# A nanobody against an actinomycete PAS domain protein

The starting design is a 118-residue nanobody that lies along a helical stretch of its target, a PAS domain-containing protein from Actinomycetes. Every structure and change in binding described here is computed, not measured.

Target sequence: MGVKDSYAVVVADTDGLIRSWDSGAERLLGHQAGAVVGQRLDVIVPDEYKEAHWTAFHALMATPATSTDTALDRGAVRLPVHCQDGSVRPLAVRLILLRDPWGSPAGAVALFSAAEAPAGADALPEL

Starting nanobody: QVQLVESGGGLVQAGGSLRLSCAASGSLSGYRVMGWYRQAPGKERELVAAIVISGDGAYYADSVKGRFTISRDNAKNTVYLQMNSLKPEDTAVYYCAADNRGPYYLYWGQGTQVTVSS

The predicted pose of the binder on its target:
């Protein structure tokens, strides 16, 4: 049911506004939910990467309801994440496209972890 | 190595049309997202249009919706931007960009100038 303490879960809508920020996200990323819900995802994306982030985000939110494209769910990648204390931490991130009941994009979920890859798993790409 | 080469820019009168091309090294199937940015003098670079390579998703900035169309030709490993009903405000250097690793990593072309005279 709930998210484990070692994971942070962030949900954004199709405009990239934060809709959910769980207790794991508060611990791992530092921001309190009340401070960031309603804000754009920019709060966790380092400035030099914002163009790439928004290019991919907007394109994926334009996925047709009839598409079988699973581009967002291509496994984990290690990304620099801008935390509340001003630090930039490399975290493992898995991105999932959310679809409404009719298949249209409804946002995205990002699952963050600071943990090392499990034994036998491929090394994550890093920036 | 990813290489992106833009072409098709030029001078055109308002109301005219241009088609920009971005030839990519390697197969387009190796890319996740490709798109076009533009930068006018004194302004920040802005996203104009983007396309999901494996699907049909196409994003357009509000300022160009209905006038610009992004498309691709997989056989030629090329992405296009058809620009119709051009306005002087569309004057900018247009850059092709591509992502094959994730949302934080873009490759960029050299840019092609588009100038729209009134």
């Amino acid at each position: 049911m709930g998210v484990k303490d070692s994971y942070a879960v962030v949900v954004a809508d199709t405009d990239g506004l934060i809709r959910s920020w769980d207790s794991g996200a508060e611990r791992l990323l530092g921001h309190q939910a009340g401070a960031v819900v309603g804000q754009r995802l920019d709060v966790i994306v380092p400035d030099e990467y914002k163009e790439a982030h928004w290019t991919a985000f907007h394109a994926l939110m334009a996925t047709p309801a009839t598409s079988t494209d699973t581009a967002l769910d291509r496994g984990a990648v290690r990304l620099p994440v801008h935390c509340q204390d001003g630090s930039v931490r490399p975290l493992a991130v898995r991105l999932i496209l959310l679809r409404d009941p009719w298949g249209s994009p409804a946002g995205a979920v990002a699952l963050f972890s600071a943990a090392e890859a499990p034994a036998g798993a491929d090394a994550l790409p890093e920036l | 190595q990813v290489q992106l080469v833009e072409s098709g820019g030029g001078l055109v009168q308002a109301g005219g049309s241009l088609r920009l091309s971005c030839a990519a090294s390697g197969s387009l199937s190796g890319y996740r997202v490709m798109g076009w940015y533009r930068q006018a003098p004194g302004k920040e670079r802005e996203l104009v249009a983007a396309i999901v390579i494996s699907g049909d998703g196409a994003y357009y900035a509000d300022s160009v919706k209905g006038r610009f169309t992004i498309s691709r030709d997989n056989a030629k490993n090329t992405v296009y931007l058809q620009m119709n009903s051009l306005k002087p405000e569309d004057t900018a250097v247009y850059y092709c960009a591509a992502d094959n690793r994730g949302p934080y990593y873009l490759y960029w072309g050299q840019g092609t100038q588009v100038t729209v005279s009134s």

Numbering is sequential along each chain, not by an antibody scheme. In the nanobody's framework, Tyr37 and Arg45 make polar contacts with target Glu51, while Leu47 rests on target Thr55. CDR1 reaches the target's Ala56 and Arg74, and CDR2 its His58, Ala59 and Pro64. In CDR3, Tyr104 settles among target residues including Tyr49, Leu79, Pro80 and Leu127. Each step swaps nanobody residues in the template, meaning the best design so far.

Step 1. Introduce alanine in place of Gly57 and aspartate in place of Tyr105, and what you get is a decline in predicted binding. Ala57 in CDR2 meets target Ala62, which the glycine only brushes, but Asp105 in CDR3 gives up the tyrosine's packing on target Leu127. A charged group is a poor partner for leucine, though either swap could be responsible. The template stays.

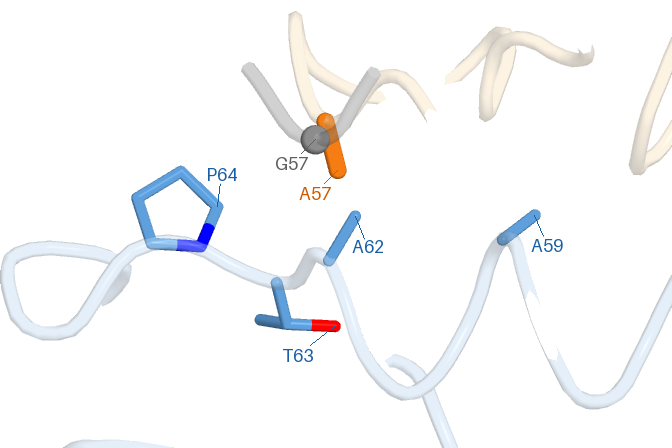
Alanine in place of Gly57 near target Ala59, Ala62, Thr63 and Pro64, with the old side chain gray, the new one orange and target residues blue. Here and below, any dashes link polar atoms that lie close in one sampled model; the text goes by what most predictions agree on, which may be fewer bonds.

Step 2. The double swap of glutamate for Tyr104 and glutamine for Leu106 severely compromises predicted affinity. In the template, Tyr104 fills a largely hydrophobic patch and Leu106 lies on the target's Glu51 and Ala52. Polar replacements plausibly suit these sites poorly, but the variant has no reliable pose to check. Both swaps are dropped.

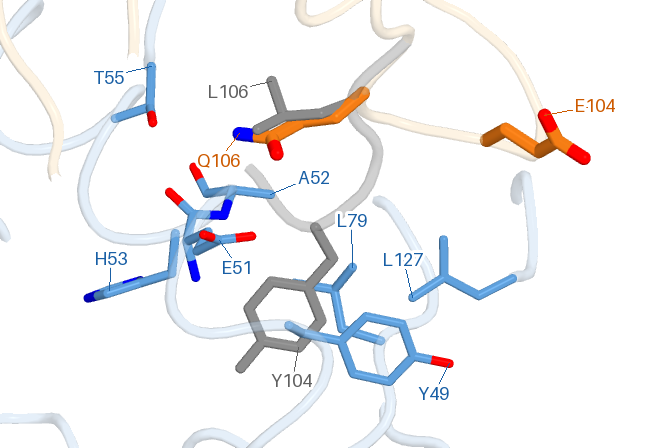
Glutamate at 104 and glutamine at 106, laid onto the earlier design's pose near target Tyr49, Glu51, Ala52 and Leu79.

Step 3. The binder with phenylalanine in place of Tyr104 and alanine in place of Leu106 is predicted to underperform the template by far. Again it cannot be placed with confidence. Phenylalanine keeps the ring and loses only a hydroxyl, so suspicion falls on removing the leucine, without proof. Neither swap is kept.

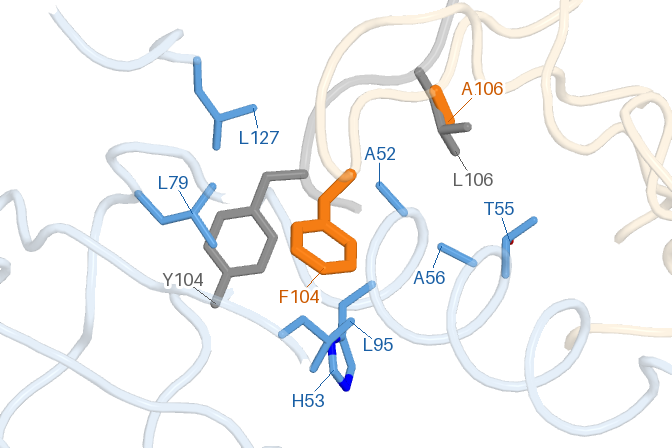
Phenylalanine at 104 and alanine at 106 near target Ala52, His53, Thr55 and Leu79.

Step 4. Phenylalanine in place of Arg32, with leucine in place of Asp99, leaves the modelled hold on the target tighter. Arg32 in CDR1 lies against target Arg74, like charge beside like, whereas Phe32 covers the target's nonpolar Ala56 and Leu60. In CDR3, Asp99 has no lasting contact and Leu99 grazes target Ala52 and Ala56. A better hydrophobic match seems to outweigh the loss of Pro103's backbone hydrogen bond with target His53. The pair enters the template.

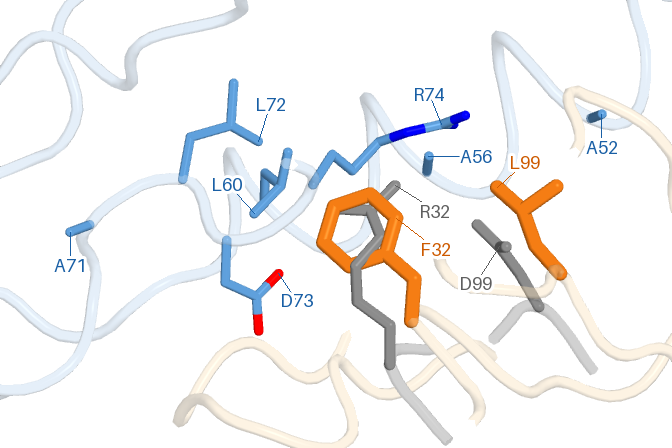
Phenylalanine at 32 and leucine at 99 near target Ala52, Ala56, Leu60 and Arg74.

Step 5. For this binder, tyrosine in place of Val52 plus isoleucine in place of Gly57 greatly hinders predicted binding. Tyr52 keeps the valine's contacts with target Ala59 and Leu60, hydrogen-bonds to the latter's backbone and reaches target Arg74. Ile57 presses on the target's Ala62, Thr63 and Pro64. However, Phe32 leaves target Leu60, and Asp56 loses target Pro64 and Ser67, suggesting that the added bulk displaces its neighbours. The template is unchanged.

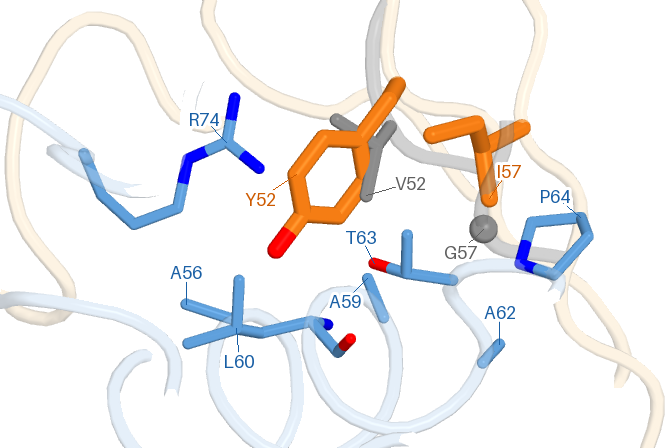
Tyrosine at 52 and isoleucine at 57 near target Ala59, Leu60, Thr63 and Pro64.

Step 6. Put alanine in place of Gly55 and the result is an improvement in predicted binding. The glycine skims target Asp69, and the alanine only skims target Thr63, Ser67 and Leu72. Nearby, though, Val52 gains packing on target Thr63 and Leu72, and Ser54 hydrogen-bonds to the backbone of target Ala71, while Asp56 releases target Ser67. The methyl group may settle CDR2 into a better-fitting shape. Ala55 is carried forward.

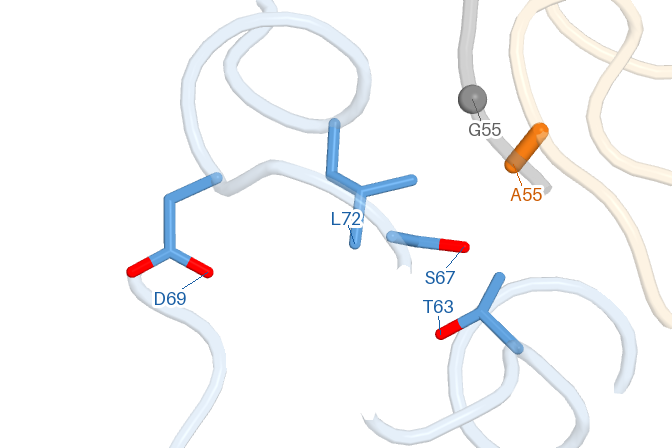
Alanine in place of Gly55 near target Thr63, Ser67, Asp69 and Leu72.

Step 7. The swap to tyrosine in place of Gly102 leaves predicted affinity about the same. The glycine's backbone hydrogen bond to target Arg74 gives way to ring packing on target Val77 and Pro125. Leu99 gains contact with target Ala56 as Val33 loses it. The exchanges appear to cancel, and the template keeps glycine.

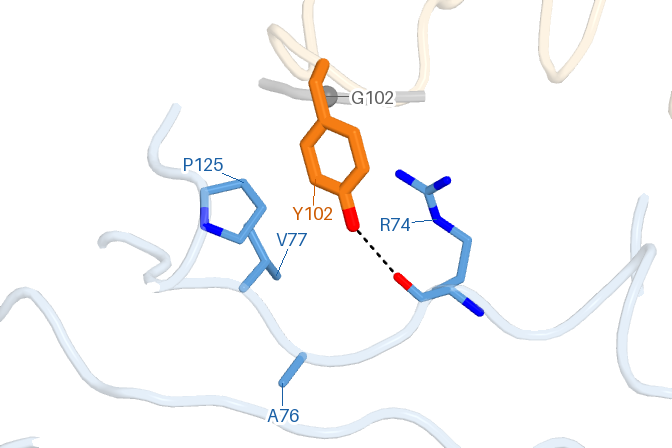
Tyrosine in place of Gly102 near target Arg74, Ala76, Val77 and Pro125.

Step 8. The binder with histidine in place of Phe32 falls short of the template in predicted binding. Phe32 here spans target Leu60 and Arg74, but histidine keeps only the arginine, and Val52 also slips off target Leu60 and Thr63. The smaller, more polar ring probably covers the leucine less well. Phe32 stays.

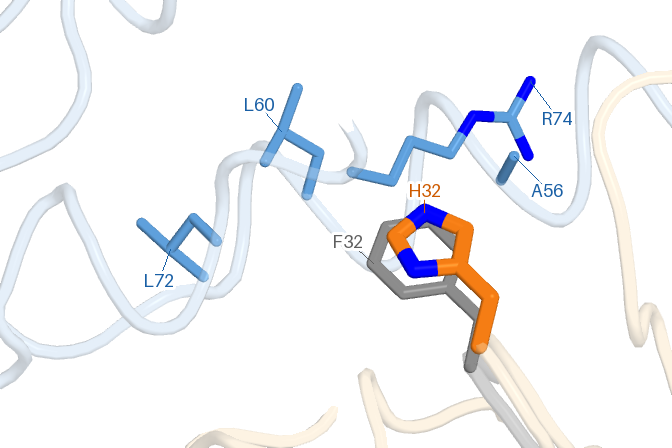
Histidine in place of Phe32 near target Ala56, Leu60, Leu72 and Arg74.

Step 9. Glutamate in place of Pro103 makes the computed hold tighter than the template's. The proline's packing on target Leu127 is replaced by a hydrogen bond from the new residue's backbone to target Arg74. Phe32 also gains target Leu72 and Asp73, and Tyr37 packs on target Glu51. No salt bridge appears, so the benefit may come from freeing the backbone of proline's constraint more than from charge. Glu103 joins the template.

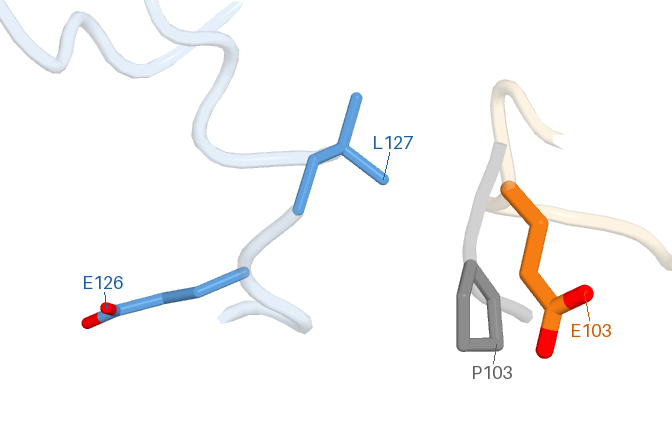
Glutamate in place of Pro103 near target Glu126 and Leu127.

Step 10. For this binder, leucine in place of Gly102 together with proline in place of Tyr104 helps predicted binding. Leu102 trades a backbone hydrogen bond with target Arg74 for packing on target Pro125. Pro104 keeps the tyrosine's contacts with target Tyr49 and Leu127, gives up target Arg74, Val77 and Leu79, and adds target Pro80. Leu99 now lies against target Arg74, and Phe32 shifts from target Leu72 and Asp73 to target Ala56. Proline may brace the loop while still offering a nonpolar surface, but the two swaps cannot be separated. Both are adopted.

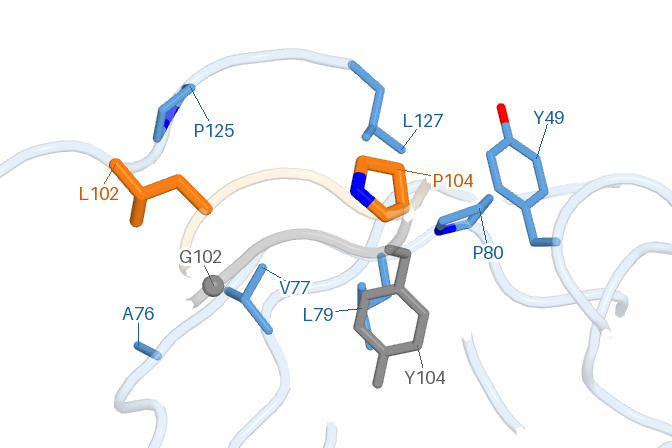
Proline at 104 and leucine at 102 near target Tyr49, Pro80, Pro125 and Leu127.

Step 11. Introduce leucine in place of Phe32 and what you get is weaker predicted binding. Leucine retains target Arg74 but loses target Ala56 and Leu60, and Leu99 comes off the arginine too. Taken with the histidine result, this suggests the site needs both the breadth and the nonpolar character of a phenyl ring. The swap is dropped.

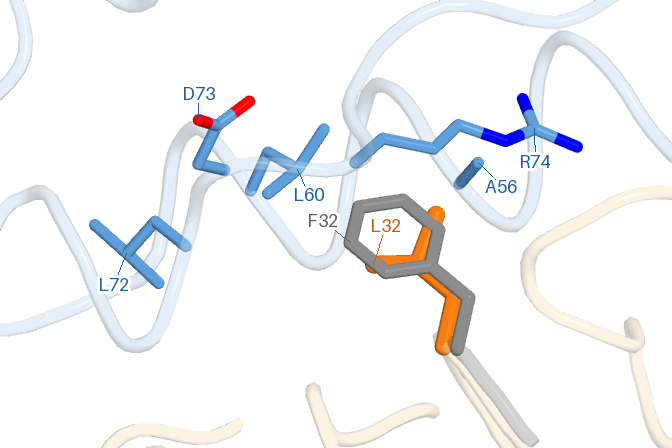
Leucine in place of Phe32 near target Ala56, Leu60 and Arg74.

Step 12. The swap to threonine in place of Tyr59 compromises predicted affinity. Threonine still meets target His58 and adds target Ala59, but Leu47 loses target Thr55 and His58, and Asp56 loses target Pro64. The tyrosine ring may help seat the neighbouring framework as well as making its own contact. Tyr59 remains.

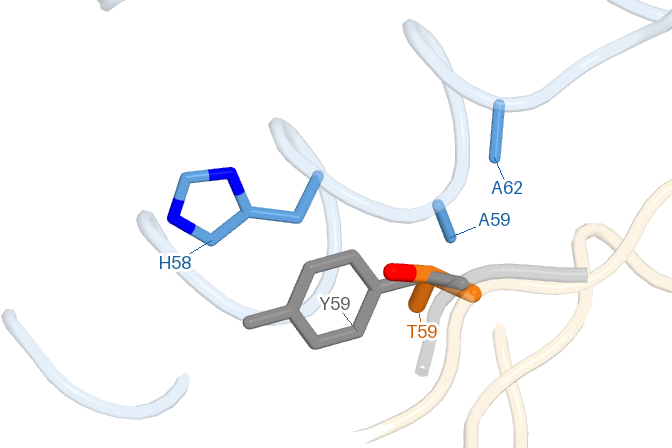
Threonine in place of Tyr59 near target His58, Ala59 and Ala62.

Step 13. The binder with alanine in place of Tyr59 and isoleucine in place of Leu99 is expected to underperform the template. The alanine still touches target His58, while Ile99 turns from target Arg74 to target Ala52 and Ala56. Leu47 again loses its packing, and Tyr37 its hydrogen bond to the backbone of target Glu51. This fits a supporting role for Tyr59, though isoleucine may contribute. Neither swap is kept.

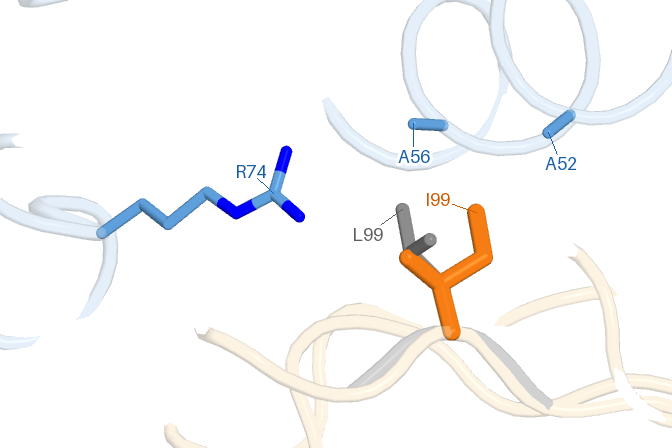
Isoleucine in place of Leu99 near target Ala52, Ala56 and Arg74.

Step 14. Asparagine in place of Phe32, with lysine in place of Arg101, leaves the modelled hold far looser. The small, polar Asn32 loses target Ala56 and Leu60 and only brushes target Leu72 and Arg74. Lysine preserves the charge but not Arg101's hydrogen bonds to the backbone of target Asp73 and to target Arg74. Val52, Ser54 and Leu99 lose contacts as well, so the disturbance seems to involve all three loops. The template stands.

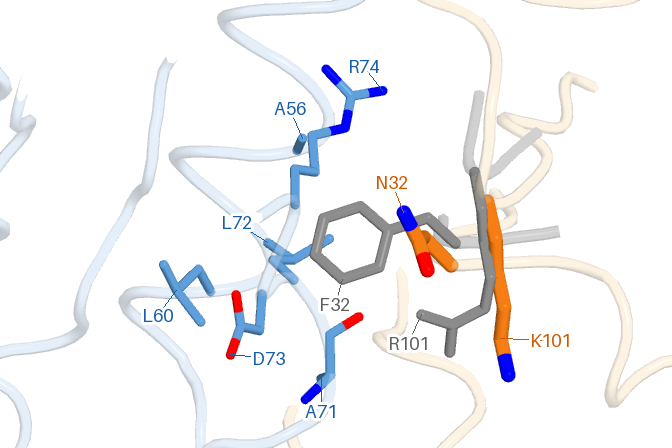
Asparagine at 32 and lysine at 101 near target Ala56, Leu60, Asp73 and Arg74.

Step 15. For this binder, tyrosine in place of Leu99 plus alanine in place of Leu106 sharply hinders predicted binding. Tyr99 lies on target Ala52 and Thr55 instead of target Arg74, and Ala106 lacks the leucine's reach to target Glu51 and Ala52. Asn100 and Arg101 lose hydrogen bonds to target Arg74 and Asp73 respectively, as though CDR3 has shifted. Both leucines stay.

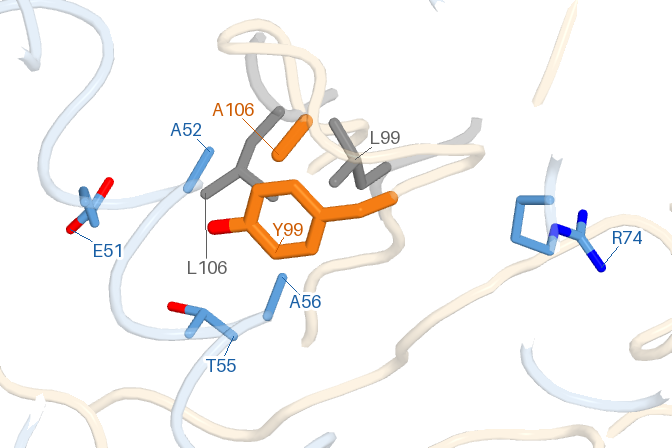
Tyrosine at 99 and alanine at 106 near target Glu51, Ala52, Thr55 and Arg74.

Step 16. Bring in serine in place of both Ala58 and Arg101, and predicted binding declines. Position 58 only grazes target Ala62 either way. Ser101 keeps its backbone hydrogen bond to target Arg74 but loses the bond to target Asp73, presumably for lack of reach. That is a plausible cost, although Asp56 also comes off target Pro64. The template is retained.

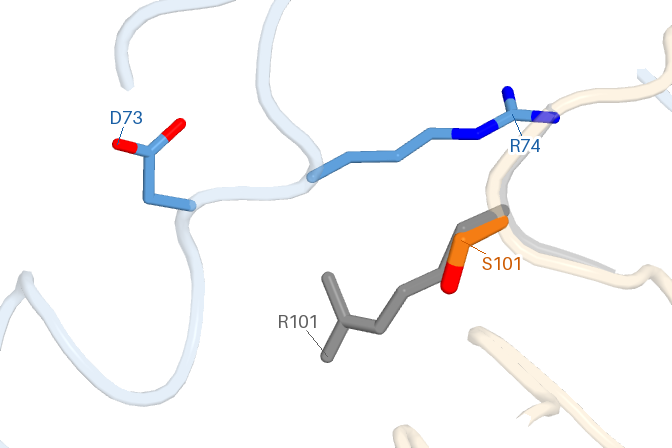
Serine in place of Arg101 near target Asp73 and Arg74.

Step 17. The swap to proline in place of Ala50 lowers predicted affinity. Proline sits more closely on target Thr55 and Ala59 than alanine does, yet Tyr37 loses its packing on target Glu51 and Asp56 leaves target Pro64. Proline lacks a backbone NH and may distort the strand leading into CDR2. Ala50 stays.

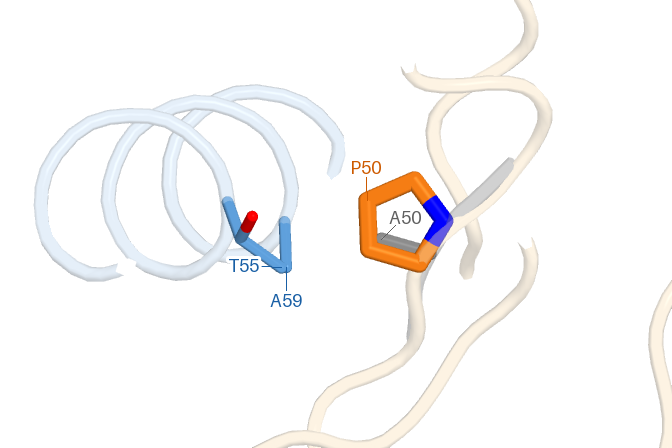
Proline in place of Ala50 near target Thr55 and Ala59.

Step 18. The binder with histidine in place of Gly57 and asparagine in place of Arg101 trails the template badly in predicted binding. Where glycine hardly reaches the target, His57 lies against its Ala62, Thr63, Pro64 and Leu72 and hydrogen-bonds to its Thr63 and Ala59 backbone. But Phe32 and Val52 lose target Leu60, Val33 loses target Ala56, and Asn101 misses target Asp73. As in step 5, bulk at 57 may lever the binder off the helix. Neither swap is kept.

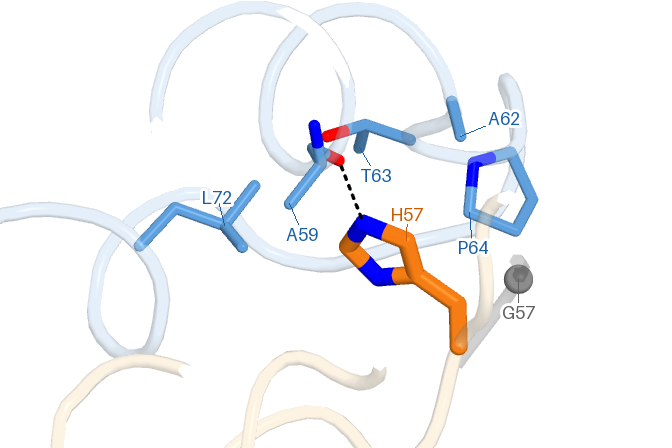
Histidine in place of Gly57 near target Ala59, Ala62, Thr63, Pro64 and Leu72.

The best design is the template from step 10, which differs from the start by Phe32, Ala55, Leu99, Leu102, Glu103 and Pro104. It is predicted to bind far better than the starting nanobody, with a confidently modelled interface.

Final nanobody: QVQLVESGGGLVQAGGSLRLSCAASGSLSGYFVMGWYRQAPGKERELVAAIVISADGAYYADSVKGRFTISRDNAKNTVYLQMNSLKPEDTAVYYCAALNRLEPYLYWGQGTQVTVSS

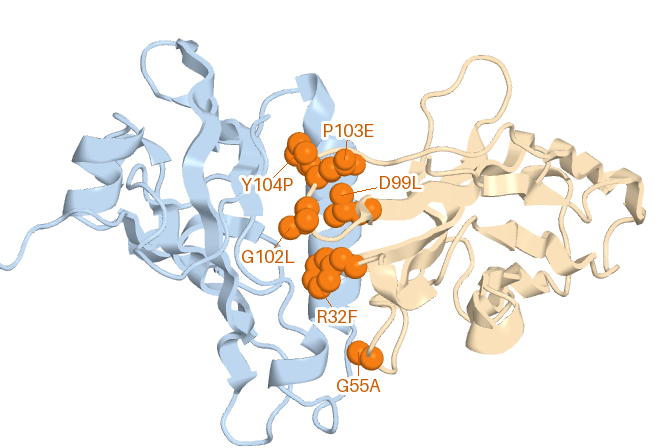
The whole final complex, with the target pale blue, the nanobody pale orange and side chains that differ from the start as orange spheres.

The predictions favor nonpolar cover over the target's Ala56, Ala59 and Leu60, supplied by the binder's Phe32, Val33 and Val52. At position 32, phenylalanine does better than histidine or leucine. Along the same helix, the binder's Tyr37, Arg45, Leu106 and Trp108 surround target Glu51, and its Leu47 and Tyr59 meet target His58. In CDR2, alanine is preferred to glycine at 55.

In CDR3, the predictions favor a backbone able to hydrogen-bond to target Arg74 at positions 100, 101 and 103, with Leu99 alongside and Arg101 reaching the backbone of target Asp73. Leu102 and Pro104, as a pair, suit the nonpolar surface of the target's Tyr49, Pro80, Pro125 and Leu127.

They disfavor proline at 50 and a smaller side chain at 59. Every variant that replaces Gly57, Arg101 or Leu106 also fares worse, though always alongside a second swap. Above all, the models argue against gaining local contacts at the price of uncovering target Leu60 or unseating the framework from the helix.